# Side-chain changes in a minibinder against a MoaD/ThiS family protein

The target was a MoaD/ThiS family protein from Chloroflexota.

Target sequence: MAPLHEVWIPPVHRDLTAGEERVQIEAATVGEIVAALDRRFPGMAARLTQGDALRPGIAVAVNGVISTRGLRQRLNEPCEIHFVPAISGGSASSA

Starting binder sequence: SRSYSKKELHKLYDKTLEMIAKVNEAMEAGASAEVLEKLEKELDRVLKELQEVLRYVRSKLLQRVDMVMIDLRRRLREAIERLKAAQ

Predicted starting complex, target first:
Amino acid sequence: MAPLHEVWIPPVHRDLTAGEERVQIEAATVGEIVAALDRRFPGMAARLTQGDALRPGIAVAVNGVISTRGLRQRLNEPCEIHFVPAISGGSASSA
Amino acid sequence: SRSYSKKELHKLYDKTLEMIAKVNEAMEAGASAEVLEKLEKELDRVLKELQEVLRYVRSKLLQRVDMVMIDLRRRLREAIERLKAAQ
Repeated sequence: MAPLHEVWIPPVHRDLTAGEERVQIEAATVGEIVAALDRRFPGMAARLTQGDALRPGIAVAVNGVISTRGLRQRLNEPCEIHFVPAISGGSASSA
Repeated sequence: SRSYSKKELHKLYDKTLEMIAKVNEAMEAGASAEVLEKLEKELDRVLKELQEVLRYVRSKLLQRVDMVMIDLRRRLREAIERLKAAQ
């Protein structure tokens, strides 16, 4: 039984959610959150991930704290989830 | 002292994300120096609001997007200067 999280959708992706700012998702990891978002809103995984990682330029915040584990971040209790821009590192980004 | 509701902070966060996306999209689309200068003015207003809130609120989320906005402003100015030099 996975905890229920409040997932905040970045405004640029609200075209996929018909304007919904937040959704509730049961998941044990951030990767499961993205998979559930994509099942409900086709195309969301492509917006957030590249391969088995968050896209360059995207980080995840769990209860306001930036995770260093990305999609592998465990979620052992109900959390607030934000997808935030990452800081430019001087490497080329893919869009 | 000044206080901010959770709703007000999320609204500012969303506004900041929208500004970041708007500037990045315009630069990637090859927008003119004039368009980018108008976006720079908009960005500066949002950045000023963000930094004012951060004087009173401890938020790692807002601190992160502040750092992104500062970097973006630098890159936006560089893009504007590059376009003006090519005119």

All structures and effects on binding are computed estimates, presumably reasonable but never measured.

## Binder helix 1 and the target surface around P11 and H82

The binder changes H10Y/M67I/V68N were predicted to greatly destabilize the complex relative to the starting design. Originally, binder H10 packed against target W8 and H82 and hydrogen-bonded to the latter, while binder M67 and V68 lay against target I87. The variant could not be placed reliably, so crowding by tyrosine or a polar asparagine on a nonpolar surface are only possible explanations.

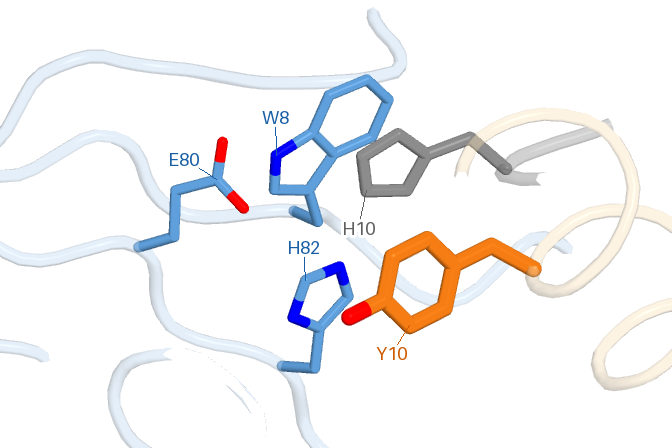
H10Y overlaid on the earlier pose near target W8, E80 and H82, with the old side chain gray, the new one orange and target residues blue. Throughout, dashed lines are the polar contacts of just the one model drawn; some don't hold up in repeat predictions, and the text doesn't count them.

Y13L/D14I/A21V appeared to hurt predicted binding severely and gave no dependable pose. Binder Y13 had covered target H82 and V84 and hydrogen-bonded to the target F83 backbone, and binder D14 had formed a salt bridge with target R14. Aliphatic replacements can make neither polar interaction. Binder A21 had only grazed target V12.

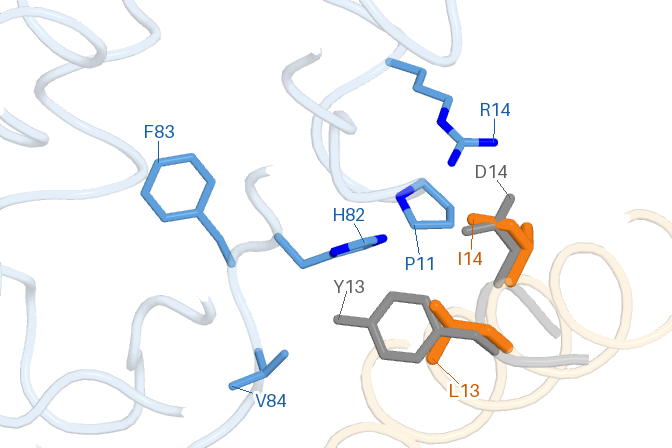
Y13L/D14I overlaid on the earlier pose, with target P11, R14, H82, F83 and V84.

For L17R/E18G/I20V, the computed change in binding was a large decrease. Binder L17 had rested against target P10, P11 and P85, and binder E18 against target P11. The new pose was uncertain, but arginine plausibly suited these nonpolar rings poorly, and glycine may have weakened the helix.

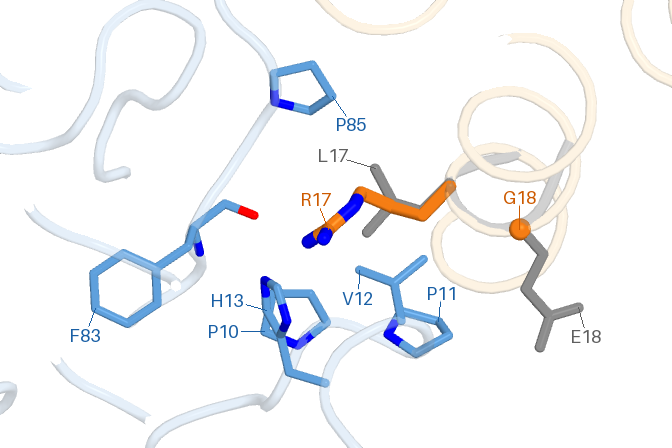
L17R/E18G overlaid on the earlier pose, with target P10, P11, V12 and P85.

After H10Q/Y13S/A21V, the binder was expected to bind far more loosely, and its position was unresolved. Removing the rings that had met target W8, H82 and V84 probably cost packing surface. The starting design remained the running best.

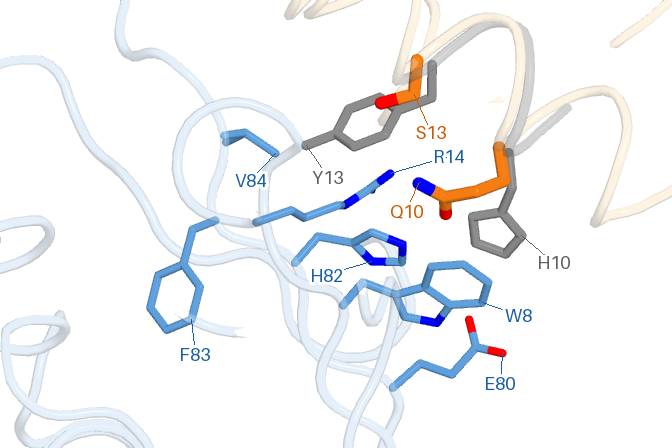
H10Q/Y13S overlaid on the earlier pose, with target W8, H82, F83 and V84.

## Binder helix 3 and the target segment from V84 to S88

Predicted affinity for the E40L/R64Y variant rose sharply, and it became the running best. Binder R64 had packed against target V84 and I87. Tyrosine kept those contacts, reached target I66 and hydrogen-bonded to the backbone of target P85 and I87. Binder I20 also settled against target P85, although binder H10 and Y13 lost their hydrogen bonds and binder L17 left target P10. Binder position 40 had no persistent target contact before or after, so the tyrosine was the likelier cause, though it was not tested alone.

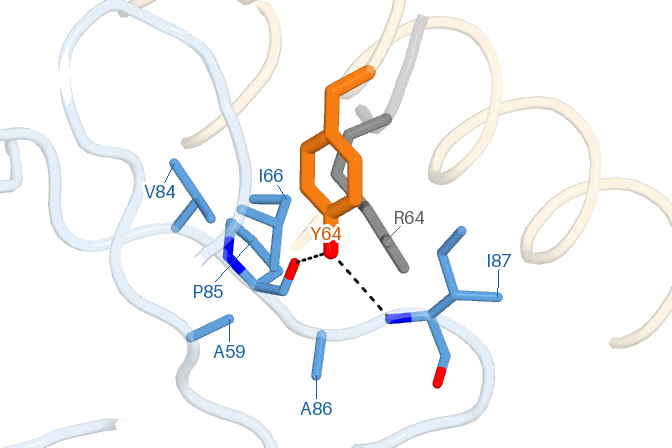
R64Y with target I66, V84, P85 and I87.

D14N/Y64L/R75M strongly destabilized the modelled complex and was discarded. Binder L64 still met target I66 and V84 but lost the backbone hydrogen bonds and the packing against target I87. Binder N14 held target R14 by a hydrogen bond in place of the salt bridge. Either loss could have mattered, whereas binder position 75 only brushed target S88 in both forms.

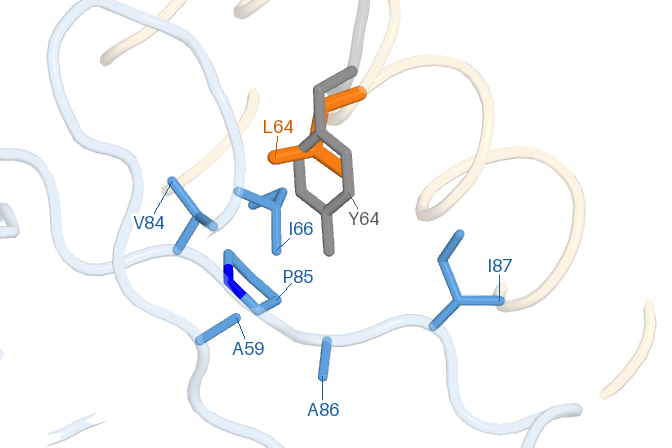
Y64L with target I66, V84, P85 and I87.

T16S/V68A/I70L seemed to help predicted binding, and all three changes entered the running best. Binder V68 had packed against target I87, whereas alanine only skimmed target P85 and I87. Binder positions 16 and 70 made no lasting target contact. The contacts did not explain the gain, though a smaller residue at 68 may have let the target loop sit more comfortably.

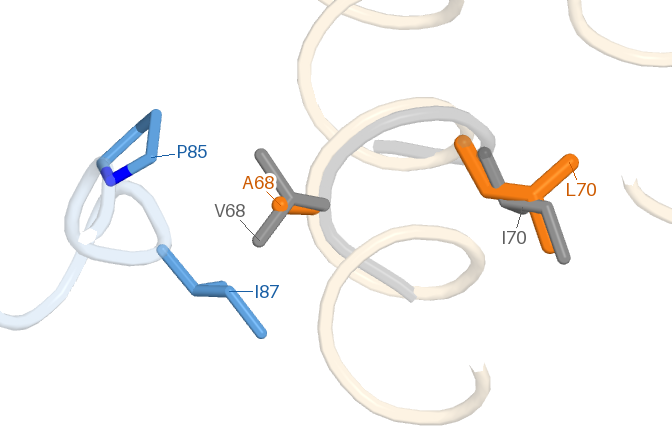
V68A/I70L with target P85 and I87.

## Both contact helices and the neighbouring target loops

Computed binding for H10M/R75H showed essentially no change, and the running best was kept. Methionine lay against target W8 as histidine had, suggesting that this contact did not require a ring. Binder position 75 remained at the fringe of target S88.

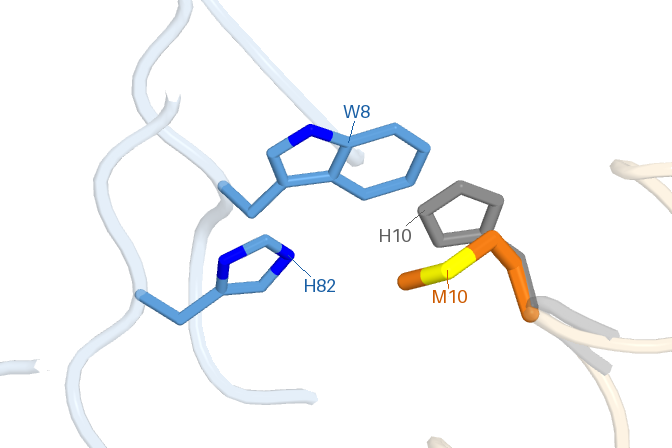
H10M with target W8 and H82.

After I20L/A21G/A68V, the binder was predicted to bind much more loosely. Binder L20 preserved the contact with target P85, binder G21 lost a faint one with target V12, and binder V68 again pressed against target I87. So little was lost that the contacts alone did not account for the drop. Renewed bulk at 68 or a helix-weakening glycine may have contributed.

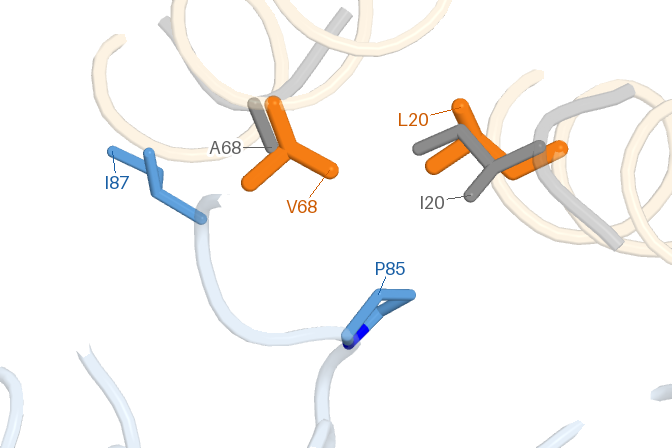
I20L/A68V with target P85 and I87.

Predicted affinity for the D14E/K60Y/D71S variant fell steeply. Binder E14 retained the salt bridge with target R14 and, like aspartate, sat near the like-charged target E21. Binder D71 had packed against target I87 and S88 and hydrogen-bonded to the S88 backbone, but serine scarcely reached either. Binder Y60 largely lost lysine's contact with target G64. These losses apparently outweighed new packing of binder L61 against target G64 and binder Y64 against target P85.

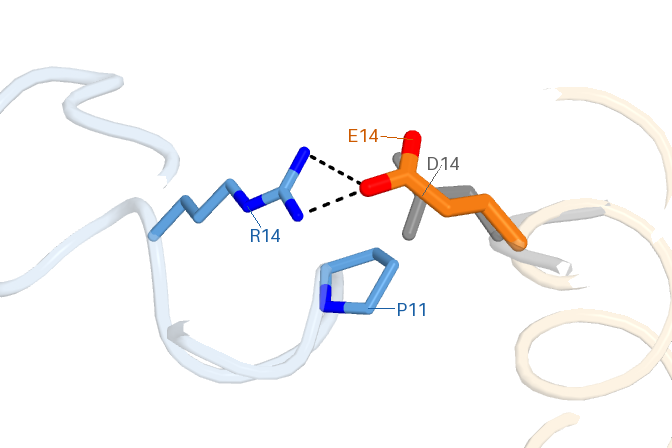
D14E with target P11 and R14.

The double reversion Y64R/L70I was predicted to destabilize the complex greatly. Binder R64 packed only against target I66, giving up the tyrosine's contacts with target V84 and I87 and its backbone hydrogen bonds. Binder K60 also parted from target G64. Since binder position 70 stayed off the interface, the result again suggested that the tyrosine mattered.

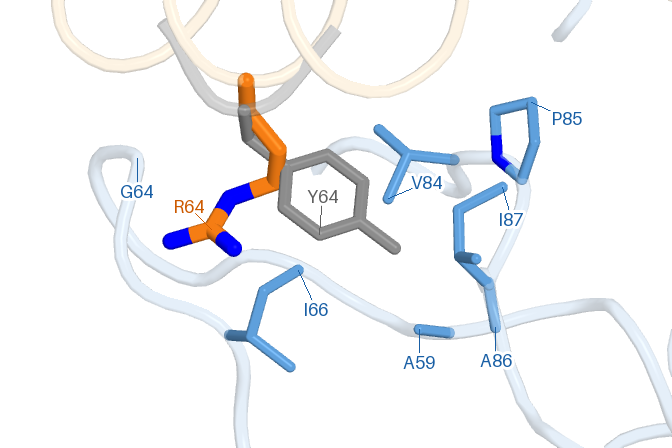
Y64R with target G64, I66, V84, P85 and I87.

K60Q/A68I appeared to hurt modelled binding and was not retained. Binder I68 packed against target P85 and I87, and binder H10 regained its hydrogen bond to target H82. However, binder D71 stopped packing against target I87, and binder Q60 only grazed target G64, where lysine had packed. Extra bulk at 68 may have displaced a neighbouring contact, although the two changes were not separated.

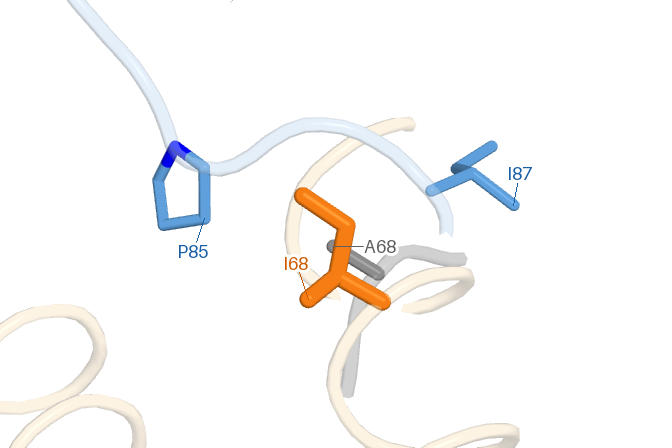
A68I with target P85 and I87.

## Binder positions outside the interface

For L12I/K38E, computed binding showed no appreciable change, and the running best stood. Neither binder position, in helices 1 and 2 respectively, engaged the target consistently before or after. A salt bridge appeared between binder K6 and target E6 without evident benefit.

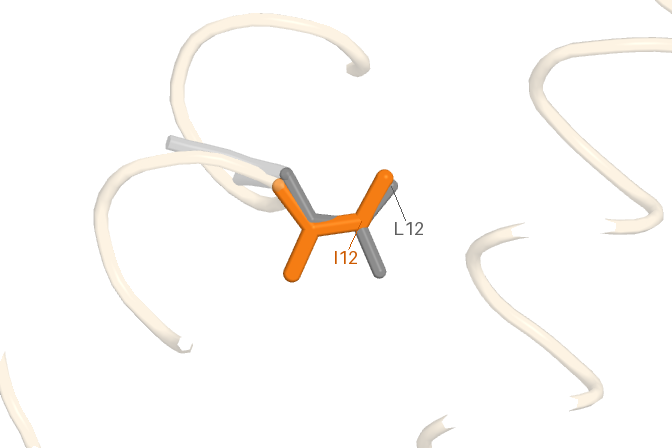
L12I, with no target residue near enough to be drawn.

## The centre and rim of the interface

After L61H/Y64K, the binder was expected to bind far more weakly, and no trustworthy pose emerged. Binder L61 had leaned on target H82, while binder Y64 had spanned target I66, V84 and I87. A polar histidine and a flexible, charged lysine were presumably poor substitutes on this largely nonpolar surface.

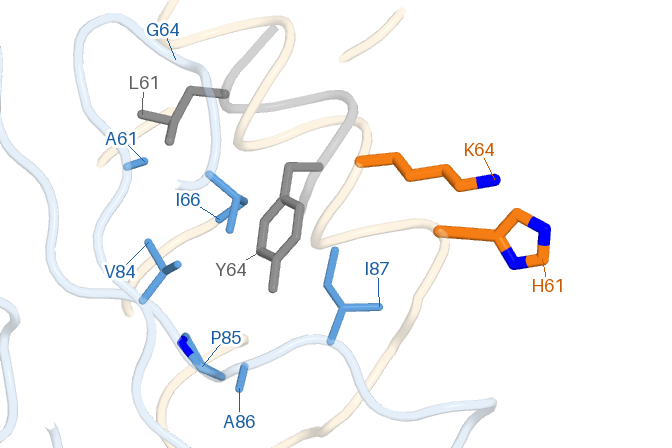
L61H/Y64K with target I66, V84, P85 and I87.

Predicted affinity for the E18V/M67E variant stayed about the same, and neither change was kept. Binder V18 met target P11 as glutamate had, implying that the charge was dispensable. Binder E67 gave up most of methionine's contact with target I87 at no obvious cost.

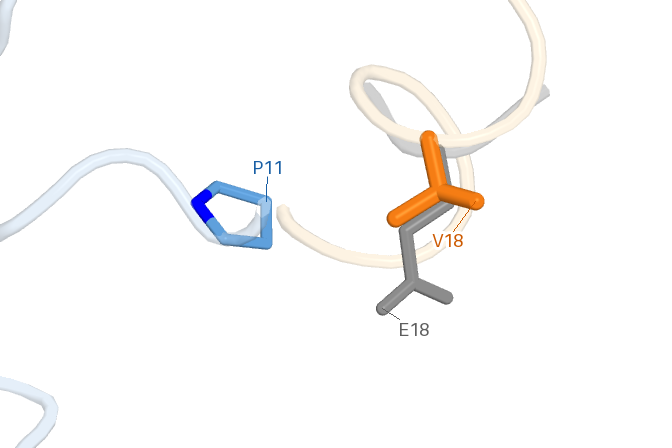
E18V with target P11.

Y13K/I20V/L61E severely destabilized the predicted complex, leaving the binder's placement uncertain. Binder Y13 had covered target H82 and V84, binder L61 had adjoined target H82, and binder I20 had met target P85. Burying charges at 13 and 61 was probably unfavorable, and the shorter valine may have added to the loss.

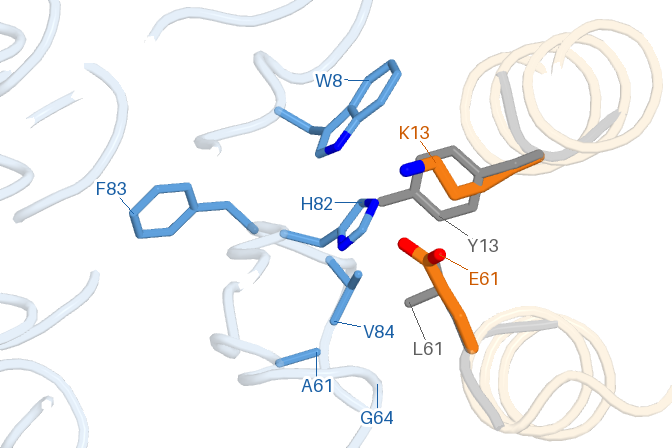
Y13K/L61E overlaid on the earlier pose, with target W8, H82, F83 and V84.

E18R/M67Q seemed neutral for predicted binding and was not carried forward. Binder R18 still packed against target P11, despite approaching the like charge of target R14, and binder Q67 made only glancing contact with target I87. Both behaved as tolerant rim positions.

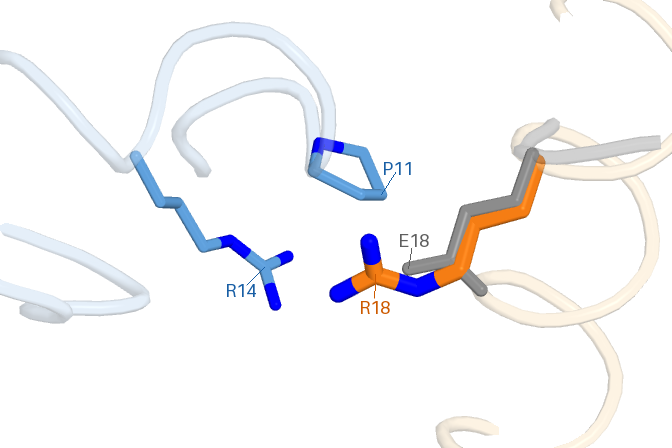
E18R with target P11 and R14.

## The interface as a whole

The best design overall carried T16S/E40L/R64Y/V68A/I70L. Its interface was modelled with confidence, and its predicted binding was far better than that of the starting design.

Final binder sequence: SRSYSKKELHKLYDKSLEMIAKVNEAMEAGASAEVLEKLLKELDRVLKELQEVLRYVRSKLLQYVDMAMLDLRRRLREAIERLKAAQ

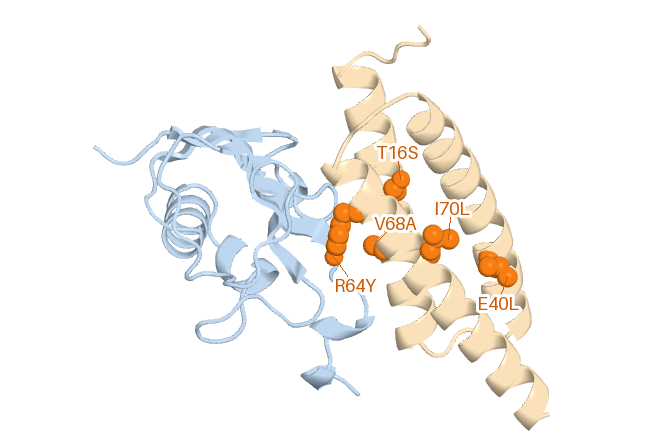
The final complex, with the target pale blue, the binder pale orange and side chains that differ from the start as orange spheres.

The predictions favor a binder that covers the target's nonpolar stretch from V84 to I87 and hydrogen-bonds to its backbone. Tyrosine at binder position 64 did both, and designs with arginine, leucine or lysine there fared far worse. Elsewhere on binder helix 3, they favor a small residue at 68, aspartate at 71 to reach target S88, leucine at 61 beside target H82 and lysine at 60 along target G64.

On binder helix 1, they favor tyrosine at 13 over target H82 and V84, an acidic residue at 14 facing target R14, and aliphatic residues at 17 and 20 against the target prolines. Binder positions 18, 67 and 75 tolerated varied chemistry, and position 10 accepted methionine.

Because changes always came in groups, these single-position preferences are inferences. On that basis, the predictions argue against charges at binder positions 13, 17, 61 and 64, added bulk at 68, and glycine within helix 1.